# How a nanobody meets an SRPBCC family protein

Our starting design is a 118-residue nanobody, modelled against an SRPBCC family protein from Bacillales. Every structure and outcome we discuss is a computer's prediction, and none comes from the bench.

The target sequence, possibly one domain of the protein: MKELGVYRFEEIIEVPIKDLFDYLNKDEHVLKWNSMIVENIYEGSEDDIGEGSIVTTVQKIDKKVYSFEAELIEYKPPYRATMKTKTKEGTSITRYRLTPVGNSTKLEVEASLIPSNWFYKILVKLTGWASKYVFDEQYKNFVTYVYEQENSIDEASNKNPQKEYMNS

The starting nanobody: EVQLQESGGGLVQAGGSLRLSCAASGSISSIVVMGWYRQAPGKQREVVAVISDRGITYYVDSVKGRFTISRDNAKNTVYLQMNSLKPEDTAVYYCNVIKLSQGFIEEWGKGTLVTVSS

Modelled complex:
Amino acid sequence: MKELGVYRFEEIIEVPIKDLFDYLNKDEHVLKWNSMIVENIYEGSEDDIGEGSIVTTVQKIDKKVYSFEAELIEYKPPYRATMKTKTKEGTSITRYRLTPVGNSTKLEVEASLIPSNWFYKILVKLTGWASKYVFDEQYKNFVTYVYEQENSIDEASNKNPQKEYMNS
Amino acid sequence: EVQLQESGGGLVQAGGSLRLSCAASGSISSIVVMGWYRQAPGKQREVVAVISDRGITYYVDSVKGRFTISRDNAKNTVYLQMNSLKPEDTAVYYCNVIKLSQGFIEEWGKGTLVTVSS
Repeated sequence: MKELGVYRFEEIIEVPIKDLFDYLNKDEHVLKWNSMIVENIYEGSEDDIGEGSIVTTVQKIDKKVYSFEAELIEYKPPYRATMKTKTKEGTSITRYRLTPVGNSTKLEVEASLIPSNWFYKILVKLTGWASKYVFDEQYKNFVTYVYEQENSIDEASNKNPQKEYMNS
Repeated sequence: EVQLQESGGGLVQAGGSLRLSCAASGSISSIVVMGWYRQAPGKQREVVAVISDRGITYYVDSVKGRFTISRDNAKNTVYLQMNSLKPEDTAVYYCNVIKLSQGFIEEWGKGTLVTVSS
């Protein structure tokens, strides 16, 4: 079936491209900003991933636990990553593209679905506006997380290493 | 999690009418589609009608013109008005809601039996 666009996001984020790519893709970050993901299970270690790698993503939604297999069909850090996930509704495809803009990074996200049948094709059409709000909230949470991490790094770099425990 | 409470099934003569109701409660804010499916004896469960949170509807061909789906968003309730019922409409009718996350998450009611006698 034909690939249908579901969502598009674009924003310039004031973080260098390598750092932003890590915030977006590494589990030490992903598991924090994406509250639905419980764990990701790799065929080896996370550090060994590349094009063709399959990651099992375990997610908790409304007290139920689901597992999905995501294939990394494009992986060109720090510029691009594409995940393909097979579900009952079809093949979900998420494409990340990162472009340097001075000391900042332009993030482009495209989400699409290849429906498994005509009924799921209709559901995509029926839910188009709602998909925007669901995905906007997810990437708002991501952007918020990124800036919270950057602020914590700045505060840690500026702190005096002497412990105040001596004063009490 | 969503709880679904179905009502309105029963026995009716061919040509008659029934109205099914399903009230959703619990984690309802992510519901984007509500609808009705049915399963006749020996057959797979099939979609009957769905309605989006904006009132856009879809019907399987065999019920077009006879069934009407509607939705009361204030009550989080979906209705199926079934007119000109045929023996072929005999089935267990299931309320269904679809929540949007990274995909479609479906929640199901327990079902209500509709029997159409000839």

We number each chain sequentially, without an antibody numbering scheme. The nanobody's CDR1, CDR2 and nearby framework lie against a largely hydrophobic helical stretch, from target W118 to F135. CDR3 touches that stretch too, and reaches across to the strands and loops around target I61, D62 and E89.

Edits always refer to the nanobody. Each variant is built on the baseline, meaning the best design so far, and compared with it.

## CDR3 and the target's strands

We begin with Y58F+Q102D+G103M. Y58 rests on target W118 and I122, Q102 lies against target M36, and G103 just grazes target E89. With these edits, predicted affinity holds about steady, so the baseline stays. F58 keeps the tyrosine's contacts, M103 reaches target F68, and D102 has only a faint hold on M36. Gains and losses may cancel.

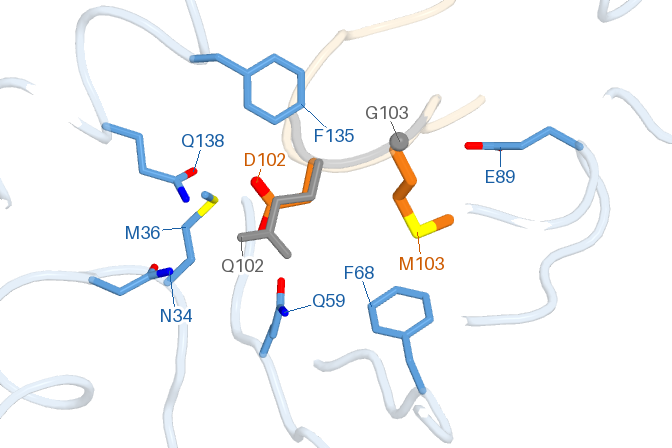
Q102D and G103M near target M36, F68 and E89, with old side chains gray, new ones orange and target residues blue. Here and below, any dashes link polar atoms that lie close in one sampled model; some don't hold up in repeat predictions, and the text doesn't count them.

Next is S52T+G103H+I105Y. S52 brushes target L126, G103 brushes target E89, and I105 sits on target I61. Predicted affinity improves, and this becomes the baseline. T52 settles onto L126, H103 meets target F68 and T87, and Y105 hydrogen-bonds to target Q59 while covering I61, Y66 and F68. Some helix contacts fade, but the new rings plausibly compensate by covering the aromatic strand surface.

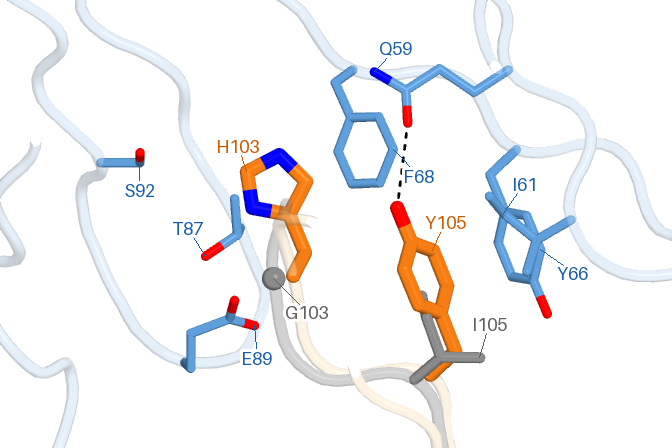
I105Y and G103H with target Q59, I61, Y66, F68 and T87.

## Between the helices and the loops

Consider V32M+V50P+E106D. V32 lightly touches target T127 and A130, V50 rests on target F119, and E106 hydrogen-bonds to target Y120. Think of this as a large downgrade to predicted binding, with no reliable placement on the target. Proline may disturb the nanobody's strand, and aspartate may fall short of Y120, but we have no contacts to check.

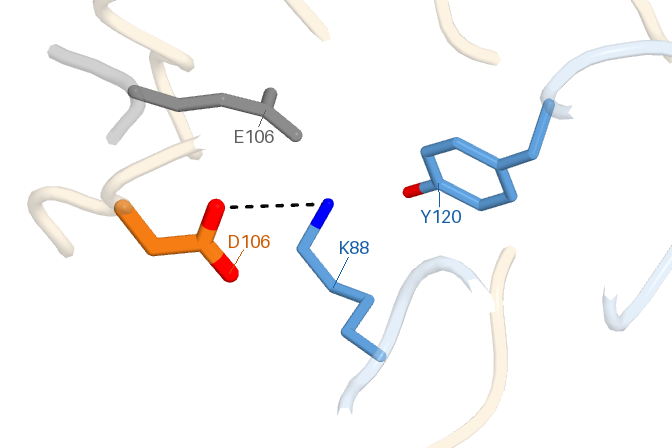
E106D beside target K88 and Y120.

Now take R54I+S101M+H103K+F104L. R54 lies on target W129, S101 skims target M36, I61 and V134, and H103 meets target F68 and T87. F104 nestles among target E89, Y120, L123 and V124, with a backbone hydrogen bond to E89. Against the baseline, this variant likely loses heavily on binding, and its position is uncertain. Removing the rings at 103 and 104 could leave CDR3 poorly seated.

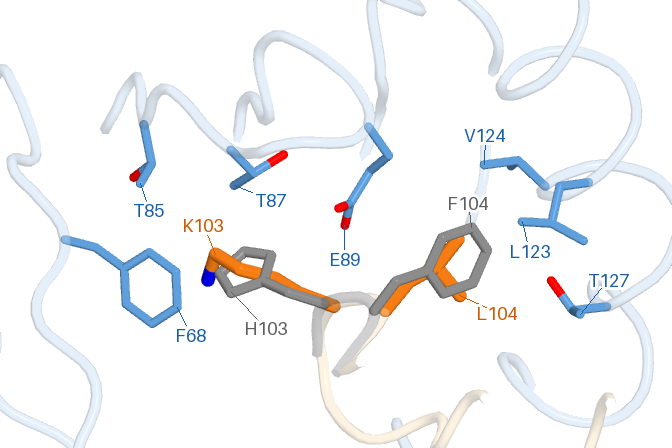
F104L and H103K with target F68, T87, E89, L123 and V124.

In D53E+I98M+E106Q, we change the aspartate on target W129, an isoleucine grazing target L123, and the glutamate bonded to target Y120. Should the binder carry these, its predicted affinity falls. Yet M98 gains packing on target F119 and L123, and Q106 keeps the hydrogen bond. E53 loosens from W129, and the lost charge at 106 might matter near target K88, but the contacts offer no clear explanation.

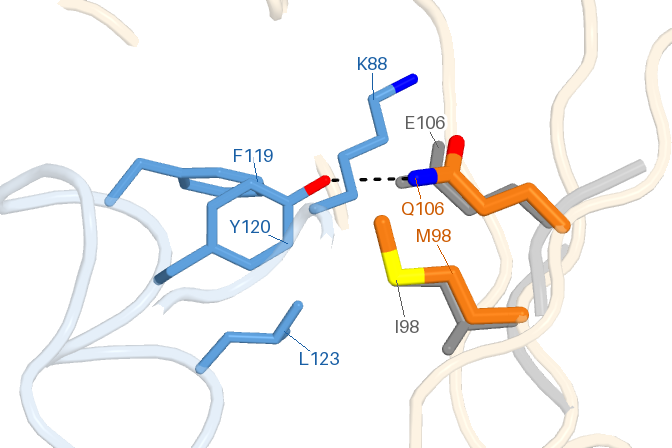
E106Q and I98M near target K88, F119, Y120 and L123.

We turn to L100N+S101T+E107D. L100 lies against target A130 and S131, S101 makes only glancing contacts, and E107 forms a salt bridge with target K64. Computed affinity is diminished. N100 hydrogen-bonds to S131 but leaves A130, and T101 reaches target I61. D107 keeps the bridge but sits near the like-charged target D62, while E106 loses its bond to target Y120. Lost hydrophobic cover and charge repulsion could both contribute.

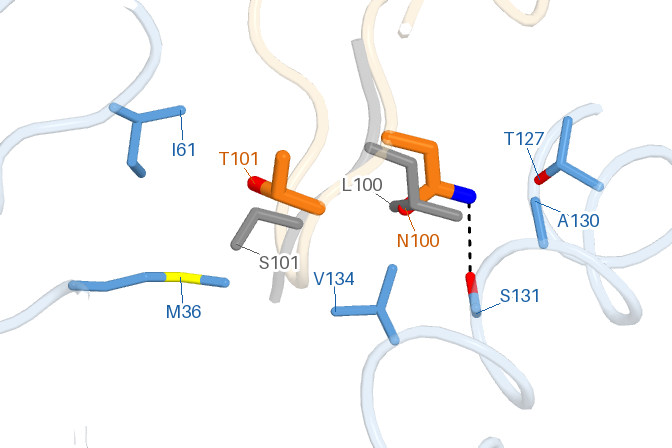
L100N and S101T with target I61, A130, S131 and V134.

L100F+S101P+E106V again changes the leucine on target A130 and S131 and its lightly engaged neighbor, along with the partner of target Y120. Read this as a major downgrade to expected binding; no trustworthy complex emerges. Phenylalanine may crowd the helix, proline restricts the loop, and valine cannot make the side-chain hydrogen bond.

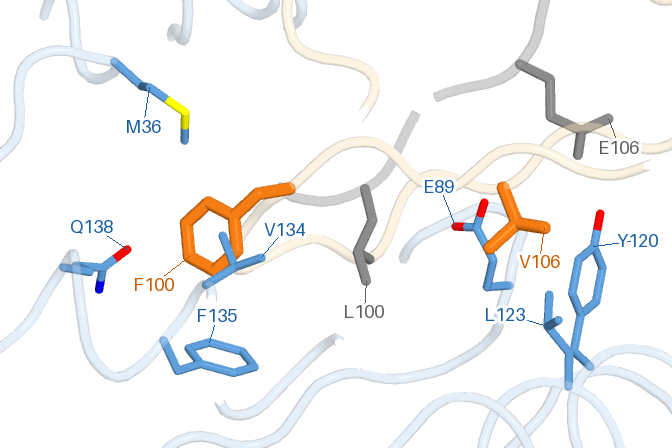
L100F and E106V with target Y120, L123, V134 and F135.

Now K99I+H103L+F104D+Y105L. K99 forms a salt bridge with target D62, while the rings at 103 to 105 span from target F68 to L123. This variant likely trails the baseline by a wide margin, and cannot be docked with confidence. It removes the bridge and the rings together, and probably puts a negative charge between hydrophobic residues and target E89.

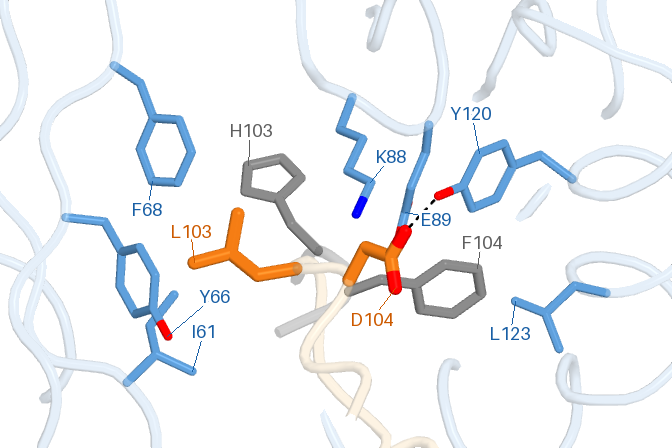
F104D and H103L near target F68, E89, Y120 and L123.

## CDR2 and CDR3 along the helices

Here is I56R+L100E+F104L+E106S. I56 rests on target L126, L100 on target A130 and S131, and F104 against target Y120, L123 and V124; E106 bonds to Y120. With these edits, predicted affinity drops sharply and the pose is unresolved. Charges at 56 and 100 may suit this greasy surface poorly, and once again 104 has lost its ring.

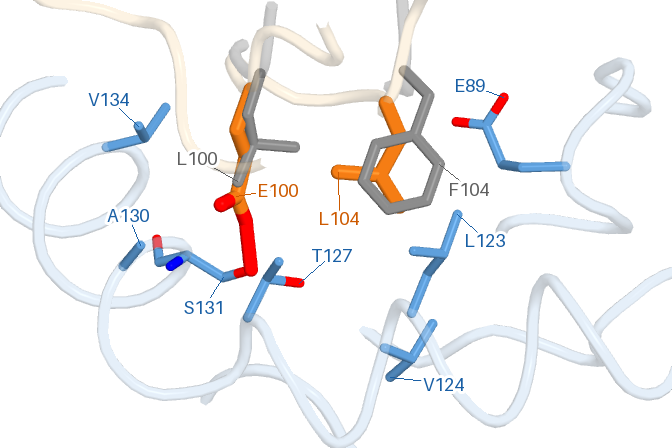
F104L and L100E with target L123, V124, A130 and S131.

Then comes D53M+I56S+S101Y. D53 touches target W129, I56 touches target L126, and S101 hardly reaches target M36, I61 and V134. Modelled affinity is improved, and we carry all these edits into the baseline. M53 and S56 keep their partners, Y101 packs against M36 and I61, and V32 regains target T127. Filling the space at 101 is a plausible benefit, as is a nonpolar neighbor for W129, though neither is tested alone.

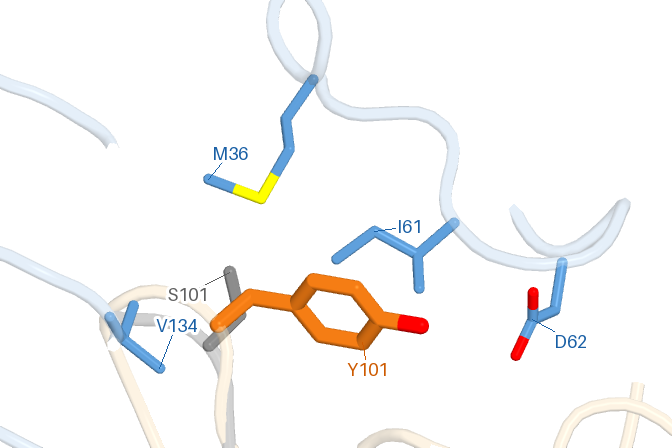
S101Y with target M36, I61, D62 and V134.

Look at R54K+Y58E+F104W+Y105L. R54 lies on target W129, Y58 on target F119 and I122, F104 beside target Y120 and L123, and Y105 across the strands. Count this as a steep downgrade to predicted binding. K54 and W104 preserve their contacts, but E58 loses F119, L105 loses target Q59 and F68, and H103 slips off target T87. Thinner coverage of both surfaces is the likely cost, so we cannot single out tryptophan.

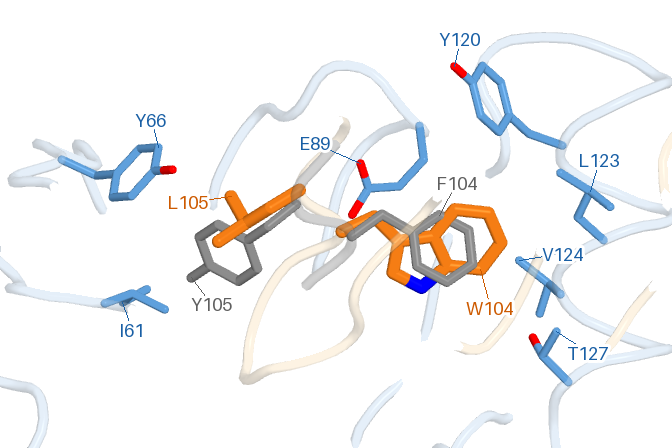
F104W and Y105L with target I61, Y66, E89, Y120 and L123.

## Around target F119, I122 and L126

Our next variant is V32M+T57I+Y58W+I98V. V32 contacts target T127 and A130, T57 has no steady partner, Y58 covers target F119 and I122, and I98 grazes target L123. Against the baseline, it likely loses on binding. W58 reaches nothing new, and positions 57 and 98 remain largely idle. M32 trades T127 for target W129, and S56 leaves target L126. Extra bulk may displace CDR2 a little, though the evidence is thin.

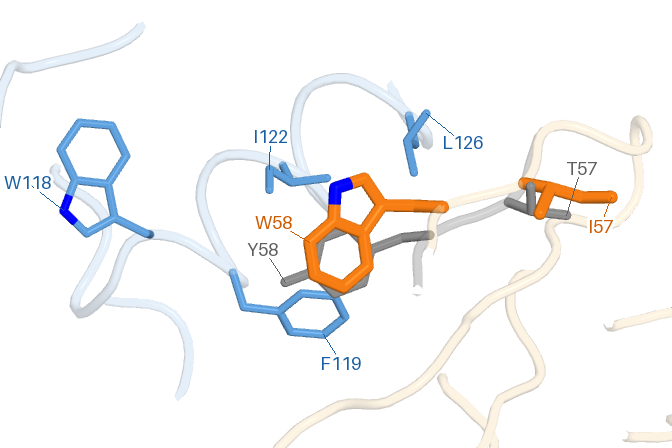
Y58W and T57I near target W118, F119, I122 and L126.

Take V50L+Y58R+Y101F+Q102T. V50 and Y58 share target F119, Y101 sits on target M36 and I61, and Q102 on target M36 and F135. Should the binder carry this set, its expected affinity goes down. L50, F101 and T102 retain their contacts, but R58 abandons F119 and target I122 for L126. S56 loses target L126, and F104 loses target Y120. A charge on this hydrophobic patch is a reasonable suspect.

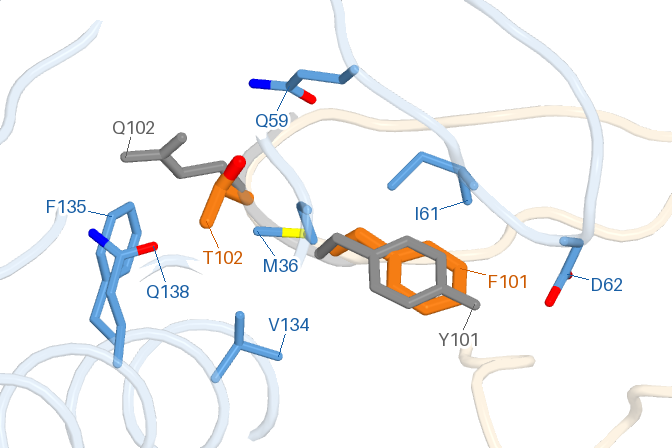
Q102T and Y101F with target M36, I61 and F135.

In S56W+I98P+Y101F, the outgoing residues rest on target L126, skim target L123, and lie against target M36 and I61, respectively. Predicted affinity is greatly diminished, and no dependable pose is found. F101 kept its contacts in the previous variant, so suspicion falls more on tryptophan's bulk or on proline distorting the base of CDR3.

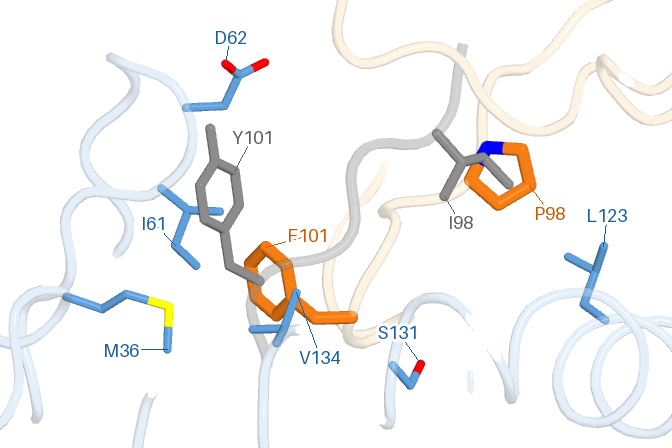
Y101F and I98P with target M36, I61 and L123.

Now M53T+Y58I+Y101R+F104Y. M53 rests on target W129, Y58 on target F119 and I122, and Y101 on target M36 and I61; F104 sits among target E89, Y120, L123 and V124. Think of this as an upgrade to predicted binding, and our new baseline. I58 fits among target W118, F119, I122, L123 and L126. Y104 gives up V124 but hydrogen-bonds to target T127, R101 keeps the tyrosine's partners, and Q102 bonds to target Q59. T53 only grazes W129, and Y37, V32 and T52 each shed some packing. The snug branched side chain and the added hydrogen bonds may outweigh those losses.

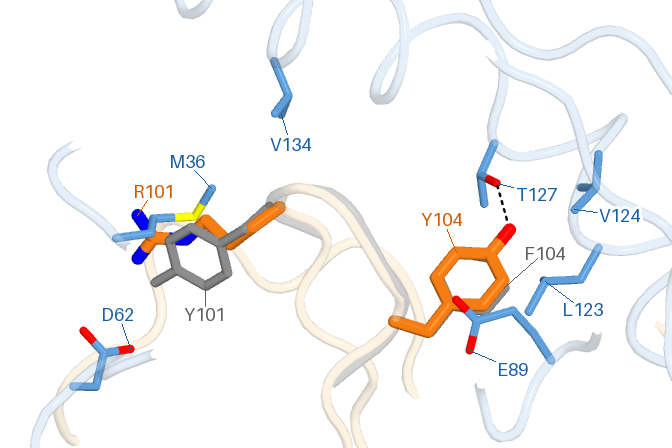
F104Y and Y101R with target M36, E89, L123 and T127.

## The base of CDR3 and the face of CDR2

Consider I98F+K99R+L100H. I98 lightly touches target L123, K99 pairs with target D62, and L100 lies on target A130 and S131. Against the baseline, this likely loses badly on binding. F98 nevertheless packs on target F119, Y120 and L123, R99 keeps the salt bridge, and H100 adds a hydrogen bond to S131. Y104 does lose Y120, perhaps crowded by F98, but the contacts do not explain so large a drop.

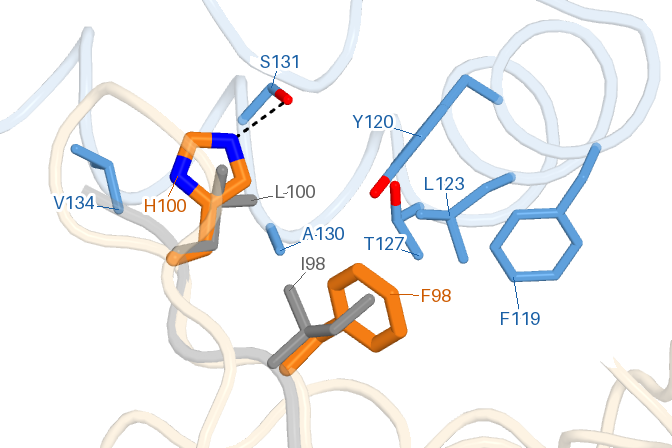
L100H and I98F with target F119, Y120, L123, A130 and S131.

With R54E+S56T+I58E, we change the residues on target W129, on target L126, and in the patch around target F119 and I122. Should the binder carry these edits, its predicted affinity falls steeply. E54 and T56 hold their contacts, but E58 keeps only I122, and Y104 loses target Y120. A carboxylate probably fits this hydrophobic patch poorly, echoing the earlier glutamate at 58.

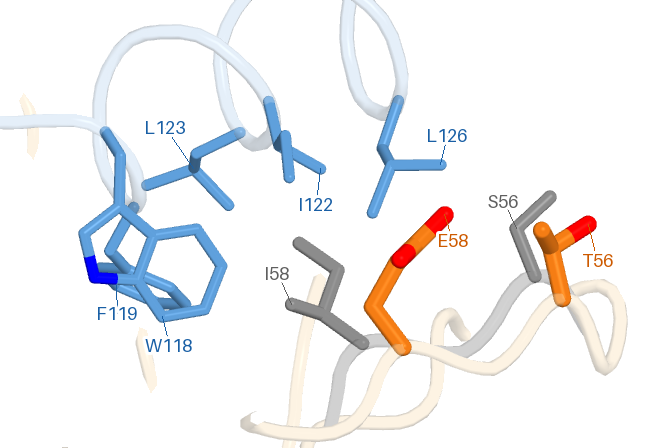
I58E and S56T with target W118, F119, I122, L123 and L126.

## The whole interface

The best design overall is the baseline set by M53T+Y58I+Y101R+F104Y. Relative to the start, it carries S52T+D53T+I56S+Y58I+S101R+G103H+F104Y+I105Y. Its predicted binding is far better, and its modelled interface is confident.

Its sequence: EVQLQESGGGLVQAGGSLRLSCAASGSISSIVVMGWYRQAPGKQREVVAVITTRGSTIYVDSVKGRFTISRDNAKNTVYLQMNSLKPEDTAVYYCNVIKLRQHYYEEWGKGTLVTVSS

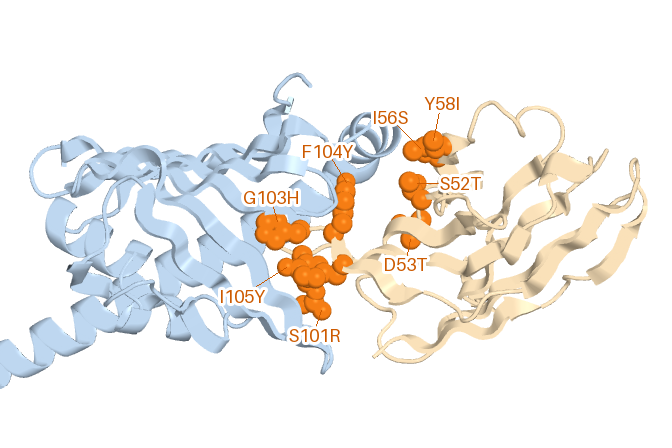
The final complex, with the target pale blue, the nanobody pale orange and side chains that differ from the start as orange spheres.

So what does this target want? Edits always came in groups, which makes each positional preference an inference.

On the helices, the predictions favor compact hydrophobic side chains: isoleucine at nanobody position 58 among target W118, F119, I122, L123 and L126, valines at 33, 47 and 50 nearby, and leucine at 100 against target A130 and S131. A small serine suffices at 56, and R54 lies on target W129.

In CDR3, they favor a run of rings. Histidine at 103 covers target F68 and T87. Tyrosine at 104 sits between target E89 and the helix, bonding to T127, and tyrosine at 105 covers target I61, Y66 and F68, bonding to Q59. Position 101 appears to suit a large side chain, tyrosine or arginine, against target M36 and I61. At the edge, K99 and E107 complement target D62 and K64.

The predictions disfavor variants that put a charge at 58, remove the ring at 104, shrink Y105 to leucine, replace L100 or E106, or introduce proline at 50, 98 or 101. They also caution against bulk at 98, where added contacts never came with better predicted binding.